Redesigning a Minibinder Against a Spiroplasma ADP-Ribosyltransferase

The target is an ADP-ribosyltransferase from Spiroplasma, a member of an enzyme family that transfers ADP-ribose from NAD⁺ to other molecules; the sequence shown may be one domain of it. The binder is a 94-residue minibinder. Both structures and outcomes here are computed, and no laboratory measurement of binding supports them.

Target sequence: MDKSFQKAKTNEKLVVFRRVSGYQFSDHDLNLRDANNKINRDLFMQIRQDYTGEKFTQHSFLSTSLSKDSHKSYSEERYPILLRISLPKGTKAIYVDEISKYYGQNELLLNRDYTFRYHNFLIVKDKTTGKGSIKVEVSLAREDKKF
Starting binder sequence: MSLKLKIDKDGNLEIELKDGDKVVWSSSFNIEDVEEGVVTLFDDDVLLTIDFEDDSVTVYFESKEENEELKKKVEELVEILKKYSGRQVVAFFE

Where do the two proteins meet in the starting model? Binder strands 3 and 4, with the loop between them, lie against the target. On strand 4, the backbone of Glu35, Glu36 and Val38 pairs with the target strand at Ile123 and Phe121, and Asp33 in the loop pairs with Lys125. Binder Phe29, Val34 and Val39 pack on target Leu122. Around this greasy center sit charged and polar target residues: Lys13, Arg41, Arg84, Lys135 and Glu137. The starting design is the first reference, and each trial is compared with the reference of that moment.

1. What happens when a small polar side chain on strand 3 becomes a larger, ring-shaped one? The mutation is Ser27→His; Ser27 hydrogen-bonds to target Glu137. Predicted binding is greatly reduced, and the reference stays. His27 still reaches Glu137, but neighboring Ser28 loses its bonds to Arg84 and Glu137, and Phe29 loses its packing on Leu122. The larger side chain probably disturbs its neighbors more than it helps.

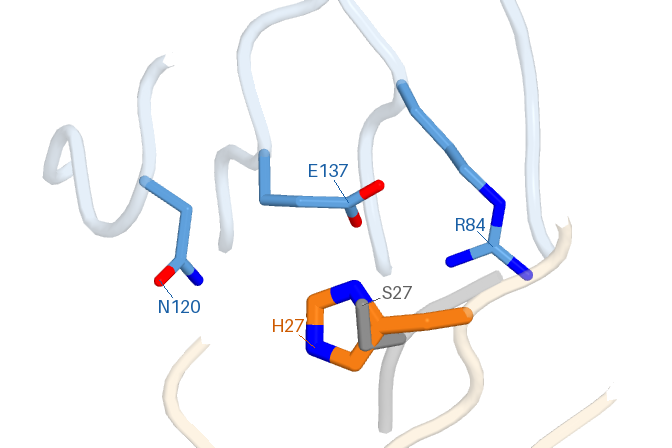
Ser27→His on the binder, old side chain gray and new one orange, near target residues Arg84, Asn120 and Glu137 in blue. In every panel, a dashed line is a polar contact in that particular model; the text follows the consensus of the predictions, so the two can differ.

2. Can the start of strand 4 accept a proline? Glu35→Pro comes together with Phe52→Leu. Glu35 pairs backbone to backbone with target Ile123 and packs on it, while Phe52, on strand 5, makes only slight contact with Leu122. The pair comes out behind in the prediction, so the reference is kept. The binder settles in a different pose, and neither new residue holds a steady target contact. Proline is poorly suited to strand pairing, which may matter here, though the two mutations are not separated.

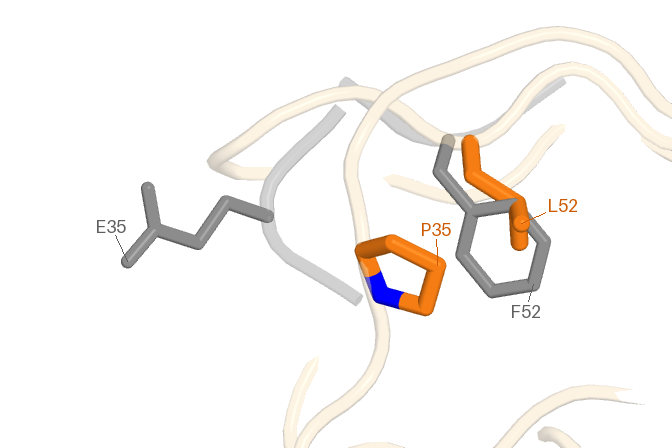
Glu35→Pro and Phe52→Leu, with the old binder laid onto the new pose and no target residue close enough to draw.

3. How much do two adjacent residues in the middle of strand 3 matter? Ser28→Asn and Phe29→His are made together. Ser28 hydrogen-bonds to Arg84, and its backbone bonds to Lys135 and Glu137; Phe29 packs on Leu122. The calculation disfavors the change, and the reference does not move. The pose shifts, and both positions lose their target contacts. Histidine is more polar than phenylalanine, so it is probably a poorer partner for Leu122, but Asn28 could share the blame.

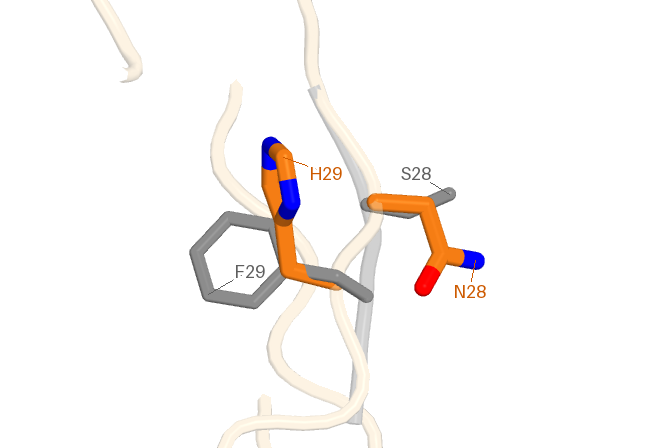
Ser28→Asn and Phe29→His, with the old binder laid onto the new pose and no target residue close enough to draw.

4. Does strand 3 need its large aromatic residue opposite target His119? The mutation is Trp25→Arg, and Trp25 packs on that histidine. The modelled interaction gets stronger, and the Arg25 design becomes the new reference. Arg25 also packs on His119, so the listed contact is the same before and after. The contacts therefore do not explain the gain.

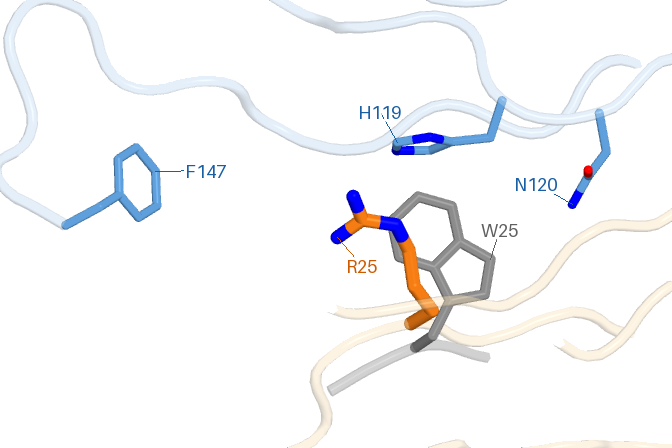
Trp25→Arg on the binder, near target residues His119, Asn120 and Phe147.

5. What if position 25 becomes aromatic again while strand 4 gains bulk? Arg25→Tyr is paired with Gly37→Ile. Arg25 packs on His119; Gly37, which has no side chain, sits lightly against Phe44, Arg48, Phe121 and Leu122. The pair is strongly disfavored by the calculation, and the Arg25 reference remains. The model no longer settles on a placement that can be trusted, so its new contacts cannot be read. Added bulk at the snug glycine position is one possible cause, but the trial cannot isolate it.

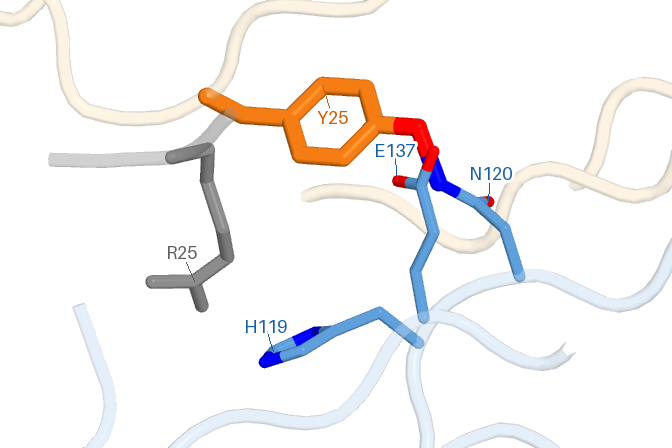
Arg25→Tyr on the binder, near target residues His119, Asn120 and Glu137.

6. Can negative charge be added at two points along the same face? The mutations are Asn30→Asp and Gly37→Glu. Asn30 lightly touches target Lys127, and Gly37 lies lightly against Phe44, Arg48, Phe121 and Leu122. Predicted binding falls sharply, leaving the reference in place. The binder takes up another pose, in which neither residue keeps a steady contact. Glutamate brings both size and charge to a spot that had no side chain, a plausible problem, although Asp30 changes at the same time.

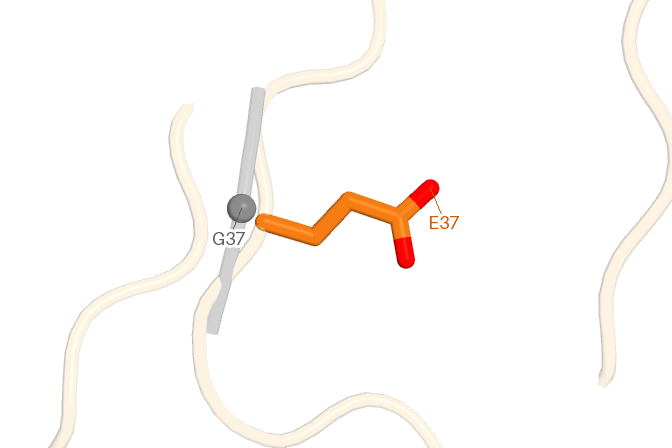
Gly37→Glu, with the old binder laid onto the new pose and no target residue close enough to draw.

7. Do two valines at the edges of the interface have to be valines? Val23→Leu and Val38→Thr are tested together. Val23 packs on target Lys13, and the backbone of Val38 pairs with Phe121. Predicted binding is essentially unchanged, so the reference is retained. Leu23 still packs on Lys13, and Thr38 keeps the backbone pairing while adding a hydrogen bond to Arg48. Binder Lys18 now lies near Lys13, a meeting of like charges that may offset the new bond.

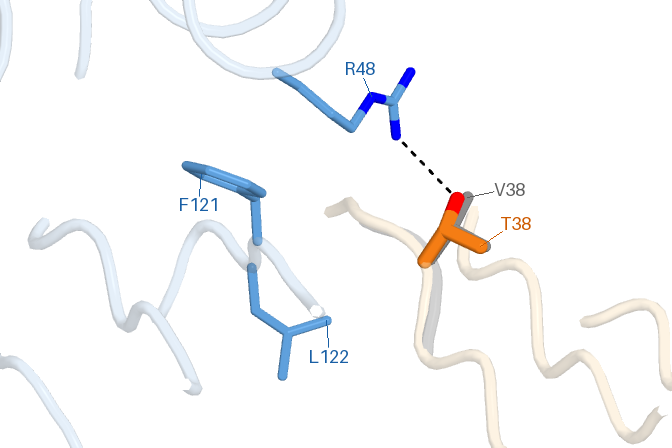
Val38→Thr on the binder, near target residues Arg48, Phe121 and Leu122.

8. Will position 38 tolerate a long, positively charged side chain? In Val38→Arg, the old residue's recorded contact is its backbone pairing with Phe121. The calculation again finds no real difference, and the reference carries on. Arg38 keeps that pairing, though its charge sits close to the like charge of target Arg48. The preserved backbone contact probably matters more here than the identity of the side chain.

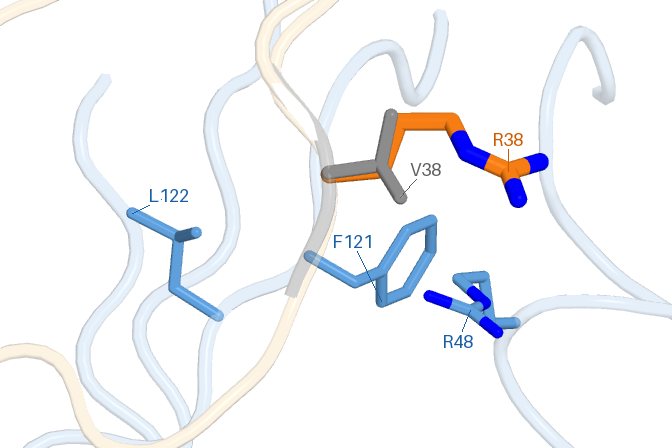
Val38→Arg on the binder, near target residues Arg48, Phe121 and Leu122.

9. Is the next residue along equally forgiving? The mutation is Val39→His, and Val39 packs on target Asn120 and Leu122. This time the change is expected to reduce affinity, and the reference holds. The modelled pose is different, and His39 has no steady contact with the target. A more polar side chain is likely a poor replacement for valine beside Leu122.

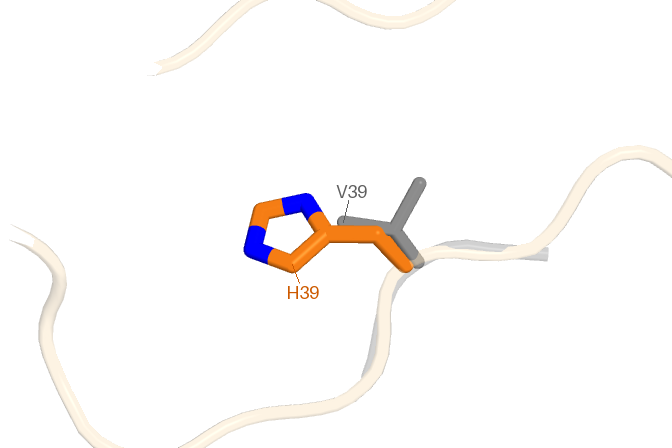
Val39→His, with the old binder laid onto the new pose and no target residue close enough to draw.

10. Can a large aromatic residue at one position make up for losing one nearby? Ser27→Trp is combined with Phe29→Gln. Ser27 hydrogen-bonds to Glu137, and Phe29 packs on Leu122. The modelled interaction gets much weaker, and the reference survives. Trp27 packs on Leu122 and Glu137, while Gln29 touches Leu122 and bonds to Lys135. Yet Val23 loses its packing on Lys13, Arg25 its packing on His119, and Ser26 its bond to Ser86. New local contacts seem to come at the neighbors' expense, perhaps because tryptophan is so much larger than serine.

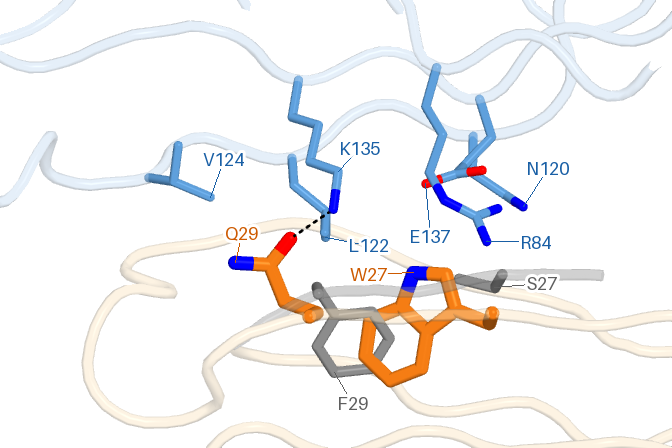
Ser27→Trp and Phe29→Gln on the binder, near target residues Arg84, Asn120, Leu122, Val124, Lys135 and Glu137.

11. Would more aromatic surface help around Leu122? The mutations are Val34→Tyr and Gly37→Phe. Val34, in the loop, packs on Leu122, and Gly37 lightly meets Phe44, Arg48, Phe121 and Leu122. The pair falls far behind in the prediction, with no change of reference. No dependable placement emerges, so the new contacts remain unknown. Both side chains are much larger than those they replace, and crowding is a reasonable suspicion, but neither can be blamed alone.

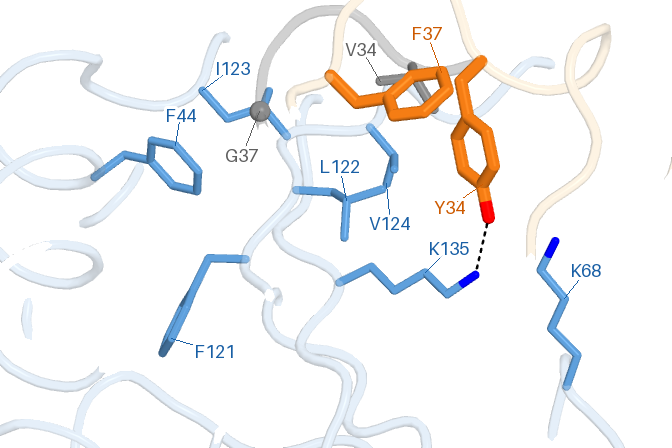
Val34→Tyr and Gly37→Phe on the binder, near target residues Phe44, Lys68, Phe121, Leu122, Ile123, Val124 and Lys135.

12. What does reversing the charge at position 35 do? Glu35→Arg arrives with Asn30→Asp. Glu35 pairs with Ile123 through its backbone and packs on Ile123 and Lys125; Asn30 lightly touches Lys127. Predicted binding is reduced by a wide margin, and the reference stands. The pose changes, and both positions lose steady contact. Arginine would bring positive charge toward positively charged Lys125, a likely source of repulsion, though Asp30 is a second suspect.

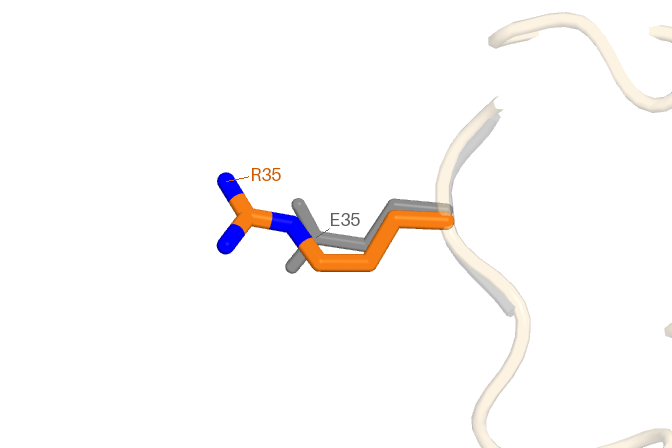
Glu35→Arg, with the old binder laid onto the new pose and no target residue close enough to draw.

13. Is the salt bridge from Glu36 to target Arg41 essential? Glu36→Gly removes it, along with the side chain's packing on Arg41 and Ile123. Predicted binding is about level with the reference, which is not replaced. Gly36 keeps its backbone pairing with Ile123. Elsewhere, binder Asp54 forms a salt bridge with Arg41, the backbone of Glu35 bonds to Arg41, and Phe52 packs on Leu122. These gains may compensate for the loss.

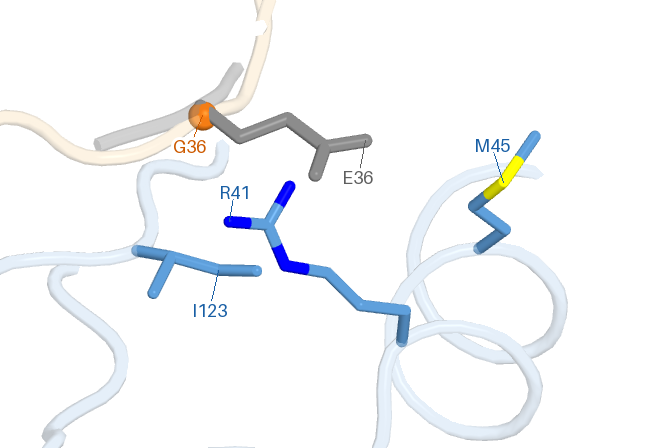
Glu36→Gly on the binder, near target residues Arg41, Met45 and Ile123.

14. What if the loop's negative charge becomes positive? The mutation is Asp33→Lys; Asp33 pairs with Lys125 through its backbone and packs on Lys127. The design comes out behind in the prediction, and the reference remains. The binder shifts to another pose, and Lys33 keeps no steady target contact. Placing a lysine beside two target lysines probably invites repulsion.

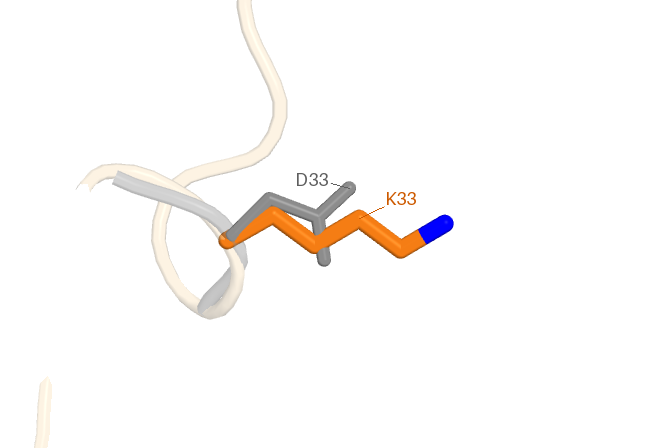
Asp33→Lys, with the old binder laid onto the new pose and no target residue close enough to draw.

15. Can the loop keep its charge while strand 4 gives one up? Asp33→Glu is made with Glu36→Val. Asp33 pairs with Lys125 and packs on Lys127; Glu36 packs on Arg41 and Ile123, forms a salt bridge with Arg41, and pairs with Ile123. Predicted binding is improved, and this double mutant becomes the new reference. Glu33 keeps the pairing and packs on both lysines, despite lying near like-charged Asp126. Val36 retains the packing and pairing, while Glu35 and Asp54 form salt bridges with Arg41 and the backbone of Asp10 bonds to Lys127. Negative charge near the lysines and a greasy side chain near Ile123 both make sense, but the gain belongs to the pair.

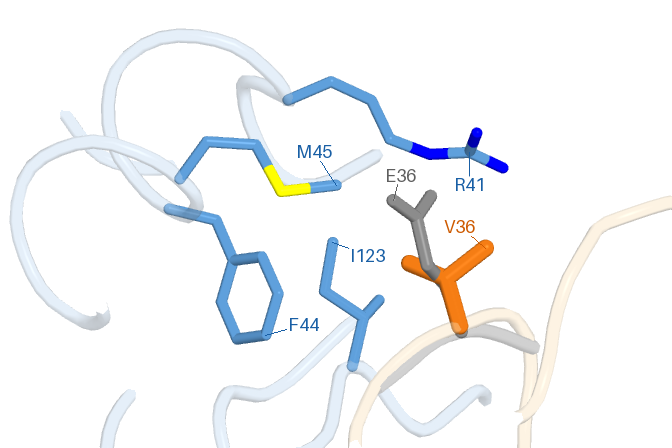
Glu36→Val on the binder, near target residues Arg41, Phe44, Met45 and Ile123.

16. Does a hydroxyl group matter on the aromatic ring at position 52? In Phe52→Tyr, the old residue only grazes Leu122. The prediction barely registers the change, and the reference is not displaced. Tyr52 has no steady target contact. Glu35 gains packing on Arg41 but loses it on Lys125, and Asp10 loses its backbone bond to Lys127. With so little contact at the start, this position probably has little influence.

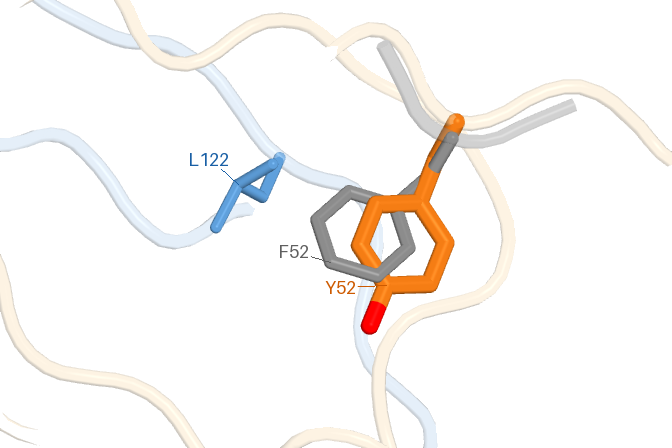
Phe52→Tyr on the binder, near target residue Leu122.

17. Can the acidic pair at positions 33 and 35 be trimmed? Glu33→Val removes one charge, and Glu35→Asp shortens the other side chain. Glu33 pairs with Lys125 and packs on Lys125 and Lys127; Glu35 pairs with Ile123, packs on Ile123 and Lys125, and forms a salt bridge with Arg41. The calculation strongly disfavors the pair, so the reference is unchanged. The pose differs, and both residues lose their steady contacts. Losing a negative charge among target lysines is a likely handicap, but the shorter Asp35 may contribute.

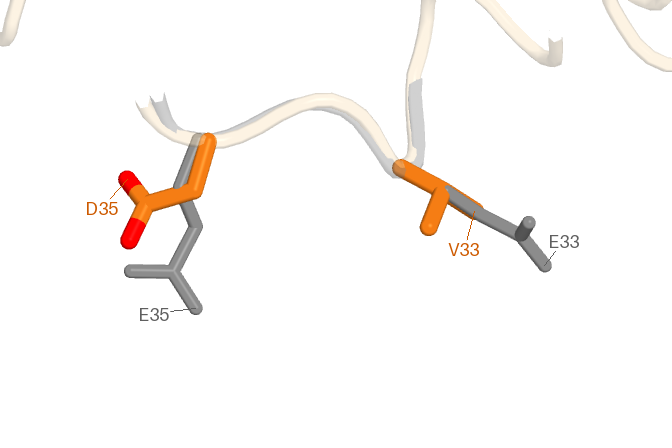
Glu33→Val and Glu35→Asp, with the old binder laid onto the new pose and no target residue close enough to draw.

The best design overall is the double mutant from trial 15, built on the Arg25 design. It carries Trp25→Arg, Asp33→Glu and Glu36→Val, and its predicted binding is far better than that of the starting design.

Final binder sequence: MSLKLKIDKDGNLEIELKDGDKVVRSSSFNIEEVEVGVVTLFDDDVLLTIDFEDDSVTVYFESKEENEELKKKVEELVEILKKYSGRQVVAFFE

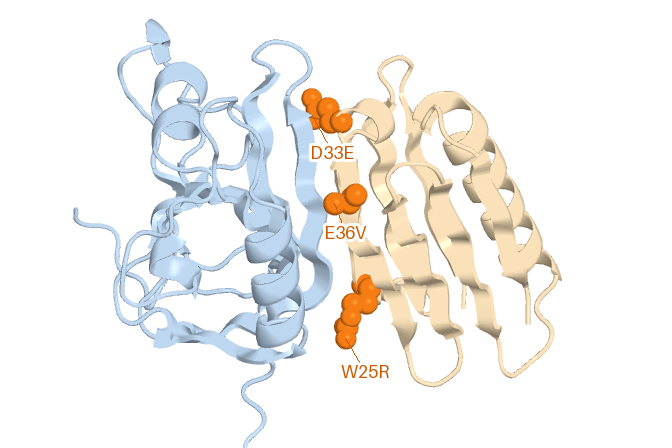
The whole final complex, with the target in pale blue, the binder in pale orange, and the side chains that differ from the start as orange spheres.

What, then, does this target want from a binder? The predictions favor a strand that pairs cleanly with the target strand from Phe121 to Lys125, with compact greasy side chains facing Leu122. Val39 is the clearest case, since histidine alone costs predicted binding there. Phe29 and Val34 appear to serve the same surface, but their replacements were tried only alongside other mutations.

Around that center, charge should complement the target. Position 33 favors an acidic residue near Lys125 and Lys127, and lysine there is disfavored on its own. Glutamate also looks best at position 35, near Lys125 and Arg41, although proline, arginine and aspartate were each tested with a partner. Position 36 is freer: glycine is tolerated, and valine appears in the best design. Position 38 accepts valine, threonine or arginine, provided the backbone pairing stays.

On strand 3, a small serine at position 27 suits Glu137 better than histidine, and the tryptophan pair points the same way. Arginine is favored over tryptophan at position 25, for reasons the contacts leave open. Finally, Gly37 is best left alone: isoleucine, glutamate and phenylalanine all accompany large predicted losses, though never as single mutations. Asn30→Asp also deserves caution, with the same doubt, because both of its trials included another change.